Scientist: The target is 2,4-dihydroxyhept-2-ene-1,7-dioic acid aldolase from Alphaproteobacteria, possibly just one domain of it: METRLKSSATIPTTEAQRYMVQLCKHFGHKVPATFEGQEGRITFEMGEAAMRASPETLMIISQAADPEGLGRLEQVMASHLKRFAFREPDLAVDWRRGA

The starting nanobody, numbered sequentially, is: QVQLVETGGGLVQAGGSLRLSCVASGGTISTYSMGWFRQAPGKERDFVAGISRNGGNTYYQDSVKGRFTISRDNAKNTVYLQMNSLKPEDTAVYYCKATRFFPDDYLSIYIVWGRGTLVTVSS

A model of the two together, with the target as the first chain:
Amino acid sequence: METRLKSSATIPTTEAQRYMVQLCKHFGHKVPATFEGQEGRITFEMGEAAMRASPETLMIISQAADPEGLGRLEQVMASHLKRFAFREPDLAVDWRRGA
Amino acid sequence: QVQLVETGGGLVQAGGSLRLSCVASGGTISTYSMGWFRQAPGKERDFVAGISRNGGNTYYQDSVKGRFTISRDNAKNTVYLQMNSLKPEDTAVYYCKATRFFPDDYLSIYIVWGRGTLVTVSS
Repeated sequence: METRLKSSATIPTTEAQRYMVQLCKHFGHKVPATFEGQEGRITFEMGEAAMRASPETLMIISQAADPEGLGRLEQVMASHLKRFAFREPDLAVDWRRGA
Repeated sequence: QVQLVETGGGLVQAGGSLRLSCVASGGTISTYSMGWFRQAPGKERDFVAGISRNGGNTYYQDSVKGRFTISRDNAKNTVYLQMNSLKPEDTAVYYCKATRFFPDDYLSIYIVWGRGTLVTVSS
């Protein structure tokens, strides 16, 4: 098992749980993905994304074995979230390494 | 099928240097991202250094920055790890890793690991 590098983003939105469920359902057709209540988890080959939805924010913690895999996971999660959040075209995902 | 073989490990005194090589066969590494990982006894395998397909980006664990240098020679199908100013805590089995991403199947990756080479740094 490899040591995991971490990156986190906190996204302001009142639609956090809906987006979290949508992400888990979308990826769940191809990779292990689960959600329960306000928490979600998606396990990719390159790493893992964990999510927590609150009424005002979606928090995403991405983990991977190396910086390139972590960057790929950040890109995959952010691009899909932005696609699902088409009614919020100004939604930004700002990752902080070292979470 | 790409196969990876690491060489260059051995016993070295603290402060010394070693150069590890990872030679690939059965395919070219030109489309692969390459990396070095290490595993000390009883510990998880840790990322050490990585290099992009074209060599434009390199990445290092904080504890090795300034001491270790990753490089690649795609023409020789080889990746190197130059390890300088070695410390006893660098003692580990070092593994080479190749990773290929597929543009049309963004969830799929292909990972190849080498068999490892032992580096022992004595005090």

Colleague: All the structures and effects we discuss are model predictions, plausible but unverified by experiment.

Scientist: What do Phe102→Leu, Ile109→Pro and Tyr110→Ile do in the nanobody's CDR3?

Colleague: Predicted binding is greatly reduced, with no reliable pose. Ile109 lies against the target's Glu45 and Met46 and makes a backbone hydrogen bond to Glu45. Proline lacks an amide hydrogen and restricts the backbone, so it may disrupt that pairing. The other two positions have no steady contact, but could affect loop shape.

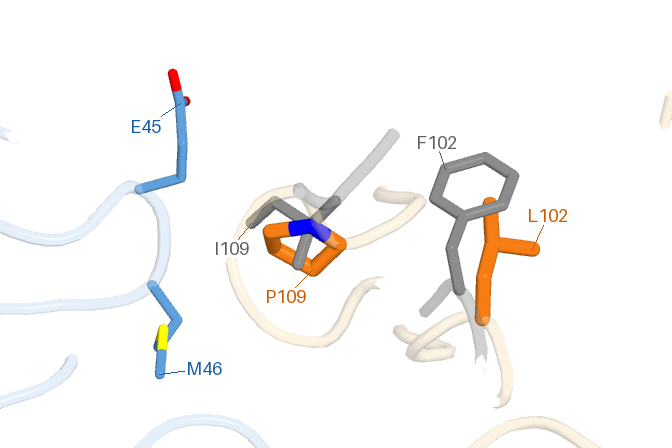
Ile109→Pro and Phe102→Leu near Glu45 and Met46, with old side chains gray, new ones orange and target residues blue. The close-ups each come from a single predicted structure, whose polar contacts are dashed; only those that persist from model to model count as bonds in the text.

Scientist: How about Phe101→Trp, Tyr106→His and Leu107→Phe?

Colleague: They are predicted to weaken binding sharply. In the parent, Phe101 rests on the target's Glu68 and Arg72, and Leu107 on its Phe27, Lys30 and Phe44. Tyr106 touches the target's Phe27, Val76 and His80, hydrogen-bonding to the last. Larger rings at 101 and 107 might crowd these sites while histidine covers less, though the design cannot be placed confidently enough to tell.

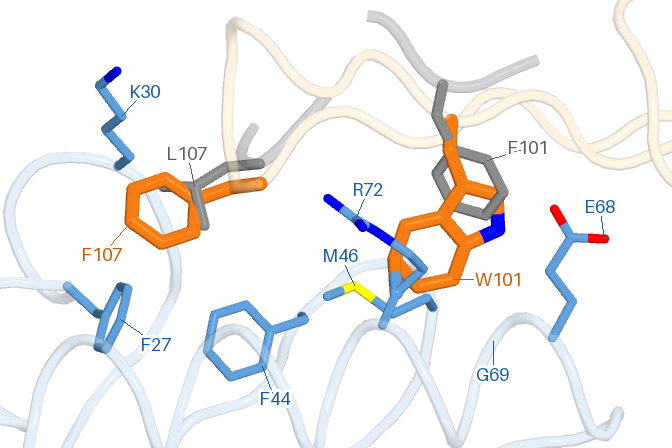
Leu107→Phe and Phe101→Trp with the target's Phe27, Lys30, Phe44, Glu68 and Arg72.

Scientist: And Lys97→Arg, Phe101→Tyr and Tyr106→Phe?

Colleague: Predicted binding drops a long way, and the pose becomes uncertain. Lys97 in CDR3 forms a salt bridge with the target's Asp66, and arginine keeps the charge but changes the geometry. Phe106 lacks the hydroxyl that probably bonds to the target's His80, while Tyr101 adds a hydroxyl. Their effects cannot be separated here.

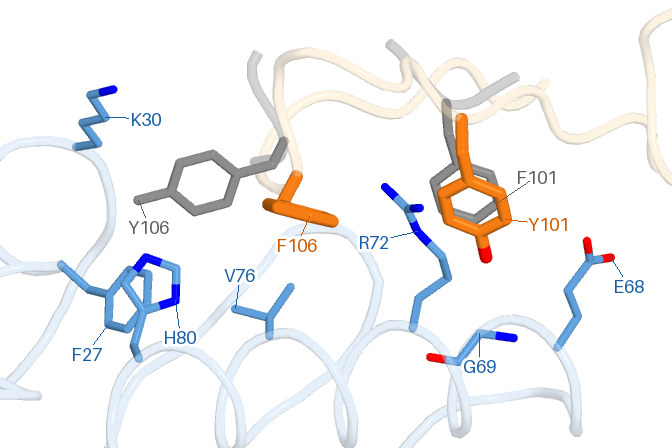
Tyr106→Phe and Phe101→Tyr with the target's Phe27, Glu68, Arg72, Val76 and His80.

Scientist: What if Tyr106→Phe is paired with Tyr59→Asn in CDR2?

Colleague: That pair is predicted to weaken binding greatly, leaving no dependable complex. Tyr59 sits against the target's Pro67, and aromatic rings suit proline's nonpolar ring. Small, polar asparagine would offer less surface, on top of the missing hydroxyl at 106.

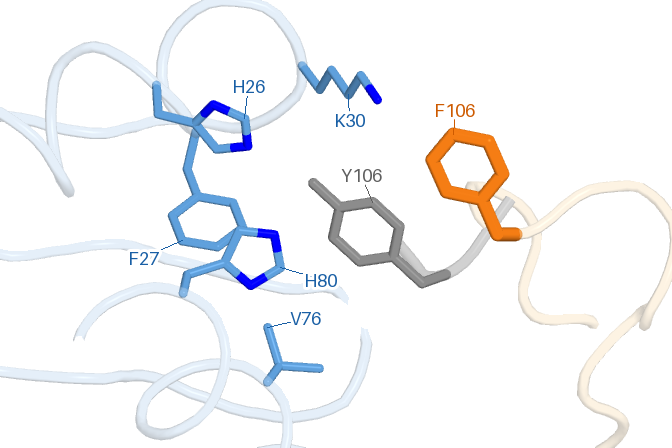
Tyr106→Phe overlaid on the parent's pose, near the target's Phe27, Val76 and His80.

Scientist: What happens with Arg53→Lys, Tyr59→Trp and Ile109→Leu?

Colleague: Predicted binding is improved, and this design becomes the parent. Trp59 keeps the contact with the target's Pro67 and also reaches Glu68, so its broader ring is a plausible contributor. Leu109 preserves isoleucine's packing and backbone hydrogen bond, and position 53 in CDR2 has no steady contact before or after. The gain comes despite framework Phe37 losing touch with the target's Asp66.

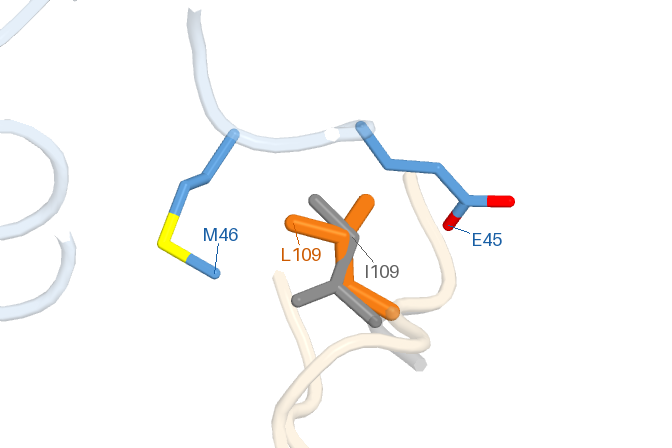
Ile109→Leu beside the target's Glu45 and Met46.

Scientist: On that parent, what do Asp105→Gly and Ser108→Asn do?

Colleague: They are predicted to weaken binding severely, with no convincing pose. The contacts explain little, since Asp105 has no steady partner and Ser108 only grazes the target's Glu45. Glycine's flexibility or asparagine's extra bulk might unsettle CDR3.

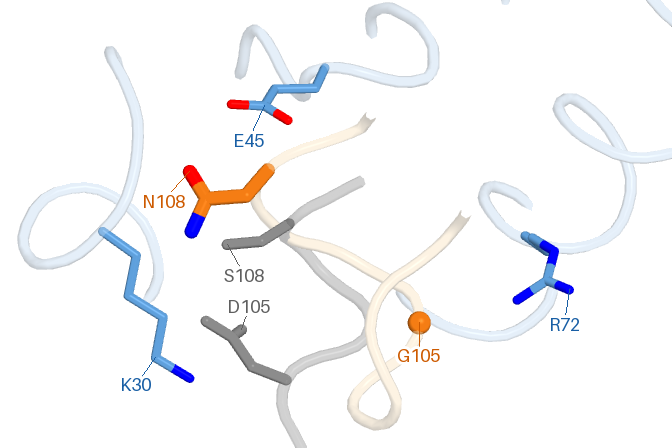
Ser108→Asn and Asp105→Gly with the target's Lys30, Glu45 and Arg72.

Scientist: How do Tyr106→Val and Leu109→Arg fare?

Colleague: Predicted binding is much reduced, and the placement is unreliable. Valine may be too short to cover the target's Val76 and His80 as Tyr106 does. Arg109 might seem a match for the target's Glu45, but it also puts a charge where leucine lies against nonpolar Met46.

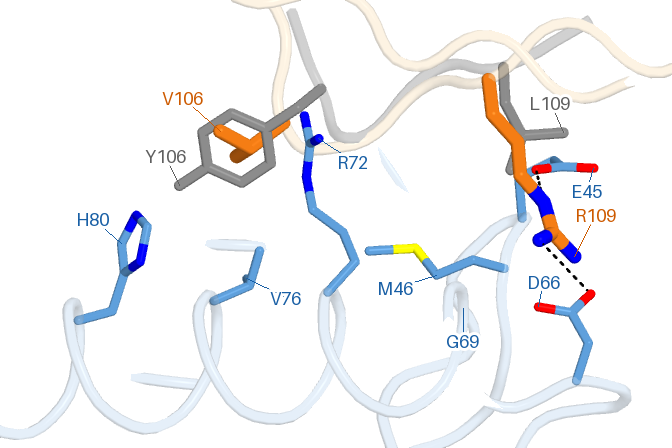
Tyr106→Val and Leu109→Arg with the target's Glu45, Met46, Val76 and His80.

Scientist: What about Ser33→Arg, Trp59→Lys and Tyr106→Leu?

Colleague: Predicted binding falls steeply, and no clear pose emerges. Ser33 in CDR1 hydrogen-bonds to the target's Glu68, where arginine offers a complementary charge but may not fit. The design also gives up the rings that cover the target's Pro67 and Glu68 from position 59, and its Val76 and His80 from 106.

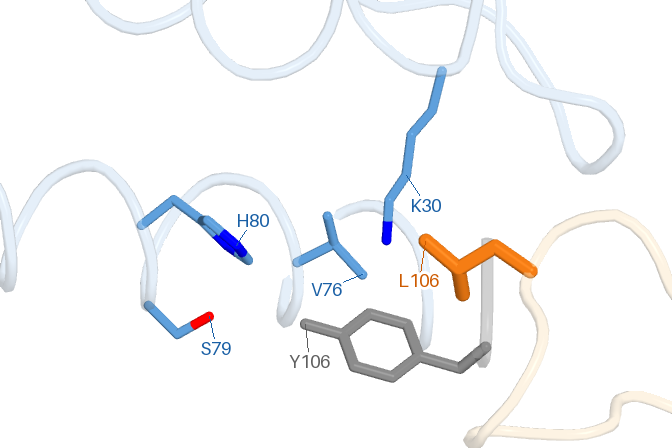
Tyr106→Leu overlaid on the parent's pose, near the target's Lys30, Val76 and His80.

Scientist: And Ser33→Asp with Phe101→Ile?

Colleague: These are predicted to weaken binding heavily, leaving the complex uncertain. Aspartate puts a negative charge beside the target's Glu68, likely trading serine's hydrogen bond for repulsion. Isoleucine also removes the flat ring that rests on the target's Arg72.

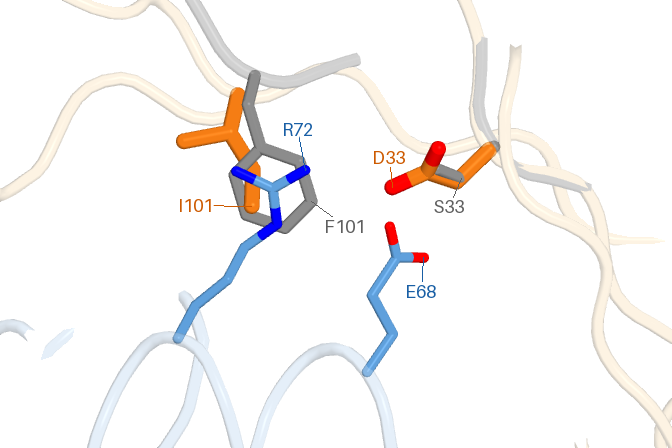
Phe101→Ile and Ser33→Asp overlaid on the parent's pose, near the target's Glu68 and Arg72.

Scientist: What comes of Asn57→Lys with Phe101→Tyr?

Colleague: Predicted binding is greatly improved, and both carry forward. In the parent, Phe101 touches only the target's Arg72, whereas Tyr101 touches Glu68 too. A ring with a polar tip plausibly suits that charged pair. Position 57 in CDR2 makes no steady contact either way, though lysine could contribute indirectly. Tyr101 also appears in the earlier design with Arg97 and Phe106, so those companions now look the likelier problem there.

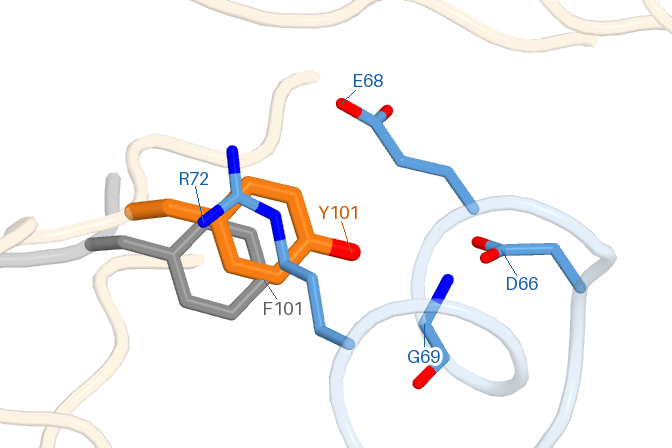
Phe101→Tyr with the target's Asp66, Glu68, Gly69 and Arg72.

Scientist: From there, what do Lys97→Ser, Tyr106→His and Leu107→Ile do?

Colleague: They bring a large loss in predicted binding, with no trustworthy pose. Serine cannot form the salt bridge with the target's Asp66. Histidine may not span the target's Phe27, Val76 and His80 as tyrosine does, and isoleucine branches differently where Leu107 meets the target's Lys30, Val31 and Phe44.

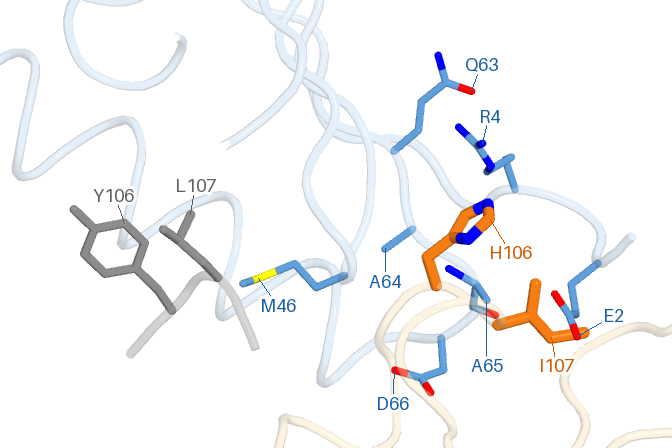
Tyr106→His and Leu107→Ile overlaid on the parent's pose, with target residues including Met46, Ala65 and Asp66.

Scientist: How about Tyr106→Leu with Leu107→Met?

Colleague: Predicted binding is reduced, though a pose remains. Leu106 keeps only the target's Val76, losing Phe27, His80 and the hydrogen bond. Flexible Met107 retains leucine's contacts and adds the target's Phe27. That suggests the cost lies mainly at 106, although neither mutation is seen alone.

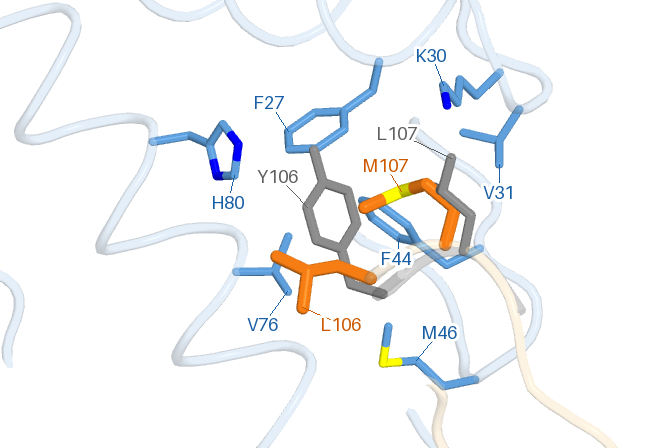
Leu107→Met and Tyr106→Leu with the target's Phe27, Lys30, Val31, Phe44, Val76 and His80.

Scientist: What about Asp105→His and Tyr110→Ile?

Colleague: They are predicted to strengthen binding, giving a new parent. Unlike aspartate, His105 settles against the target's His80, perhaps ring against ring. Position 110 still has no steady contact. The loop's contacts also rearrange: Tyr106 leaves the target's Val76 and His80 and gains Lys30, while Leu107 leaves Lys30 and gains Met46. The nanobody's framework Glu44 adds a hydrogen bond to the target's Thr3. The benefit may come from this whole shift.

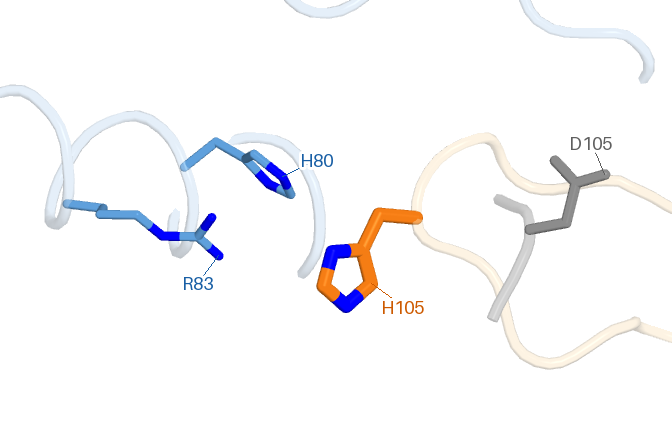
Asp105→His near the target's His80 and Arg83, with the previous binder overlaid on the new pose.

Scientist: On this parent, how do Tyr101→His, Tyr106→Phe and Leu109→Phe fare?

Colleague: Predicted binding is sharply reduced, and the pose is in doubt. Histidine offers a smaller ring to the target's Glu68 and Arg72, and Phe109 may crowd its Glu45 and Met46. Tyr106 now lies against the target's Phe27 and Lys30, so losing a bond to His80 cannot explain this result.

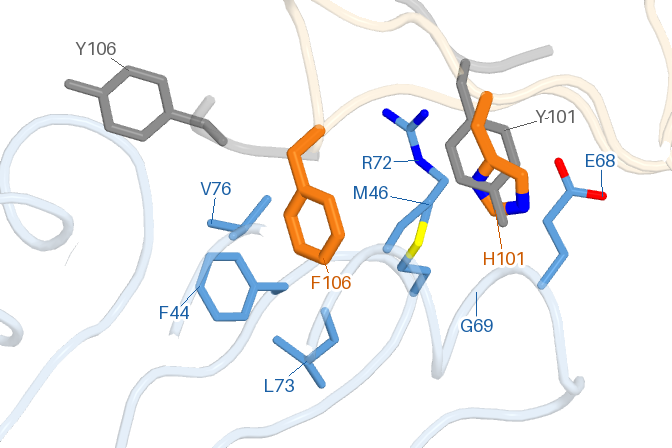
Tyr106→Phe and Tyr101→His with the target's Phe44, Met46, Glu68, Arg72 and Val76.

Scientist: And Tyr106→His with Leu107→Asn?

Colleague: The pair is predicted to weaken binding substantially, with no secure placement. Leu107 now nestles among the target's Phe44, Met46, Arg72, Leu73 and Val76, a mostly nonpolar patch where asparagine's amide would probably be poorly satisfied. Histidine also shrinks the ring facing the target's Phe27 and Lys30.

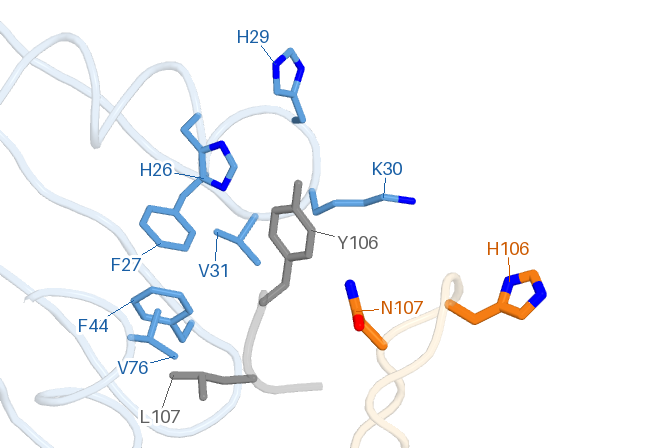
Leu107→Asn and Tyr106→His overlaid on the parent's pose, near the target's Phe27, Lys30, Phe44 and Val76.

Scientist: What do Tyr101→Gln, Tyr106→Arg and Leu109→Met do?

Colleague: Predicted binding is far weaker, and the complex is poorly defined. Both tyrosine rings give way to flexible polar chains, and Arg106 could be repelled by the target's Lys30. Methionine is a milder change against the target's Glu45 and Met46, but its own effect is hidden.

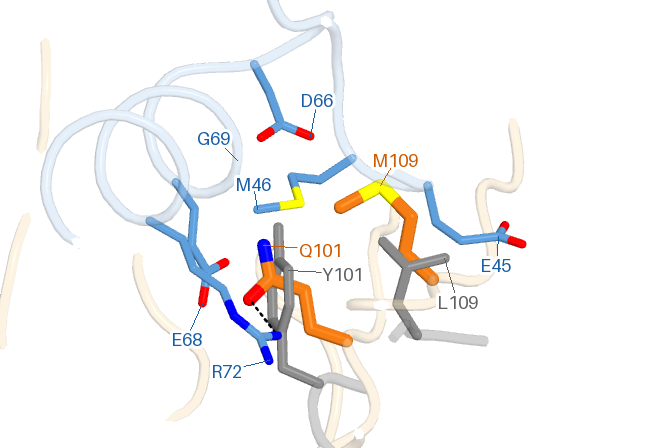
Tyr101→Gln and Leu109→Met with the target's Glu45, Met46, Glu68 and Arg72.

Scientist: How about Trp59→His, Tyr101→Lys and Leu109→His?

Colleague: They are predicted to weaken binding markedly, without a credible pose. His59 would cover less of the target's Pro67 and Glu68. Lys101 could attract the target's Glu68, but loses the ring and brings positive charge near its Arg72. His109 puts a polar group beside the target's Met46.

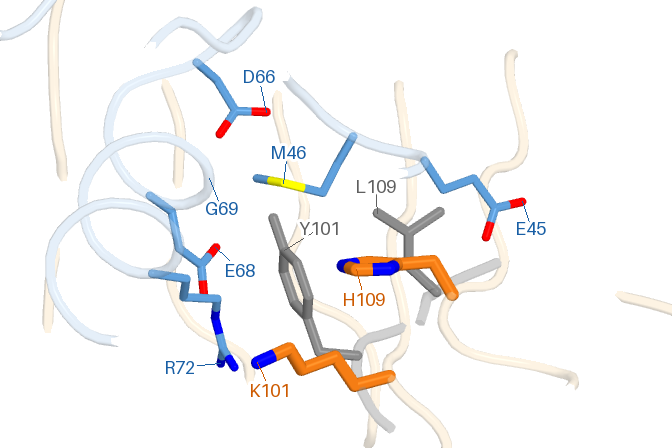
Tyr101→Lys and Leu109→His overlaid on the parent's pose, near the target's Glu45, Met46, Glu68 and Arg72.

Scientist: Which design is best overall?

Colleague: The one carrying Arg53→Lys, Asn57→Lys, Tyr59→Trp, Phe101→Tyr, Asp105→His, Ile109→Leu and Tyr110→Ile. Its predicted binding is greatly improved over the start, and its interface is modelled with confidence.

Its sequence is: QVQLVETGGGLVQAGGSLRLSCVASGGTISTYSMGWFRQAPGKERDFVAGISKNGGKTWYQDSVKGRFTISRDNAKNTVYLQMNSLKPEDTAVYYCKATRYFPDHYLSLIIVWGRGTLVTVSS

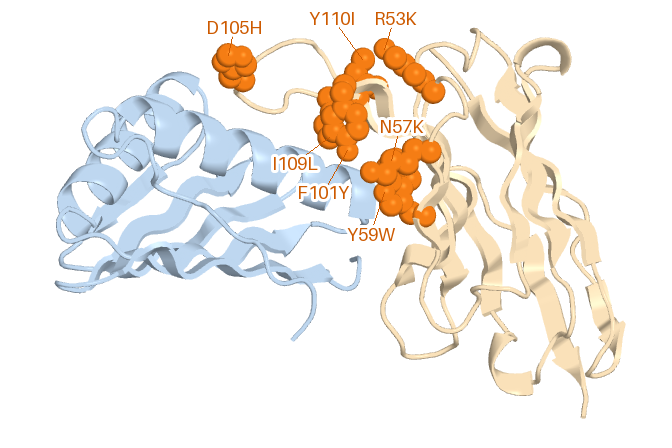
The whole final complex, with the target pale blue, the binder pale orange and side chains that differ from the start as orange spheres.

Scientist: So what does this target want from a binder?

Colleague: The predictions favor aromatic rings on its helical surface: Trp59 over the target's Pro67 and Glu68, Tyr101 against its Glu68 and Arg72, His105 at its His80, and Tyr106 against its Phe27 and Lys30. Every design replacing Tyr106 fares worse, though always with other mutations present.

They also favor aliphatic side chains, with Leu107 in the patch around the target's Phe44, Leu73 and Val76, and Leu109 beside its Glu45 and Met46. Small Ser33 hydrogen-bonds to the target's Glu68, and Lys97 pairs with its Asp66. The nanobody's framework Glu44, Arg45 and Asp46 hold the target's N-terminus, while Phe37, Phe47 and Trp113 add packing nearby.

Since the mutations come in groups, the cautions are inferences. The predictions lean against bulk or charge at 33, replacing Lys97, losing the rings at 59, 101 or 106, polar or bulky aromatic residues at 107 and 109, and proline at 109.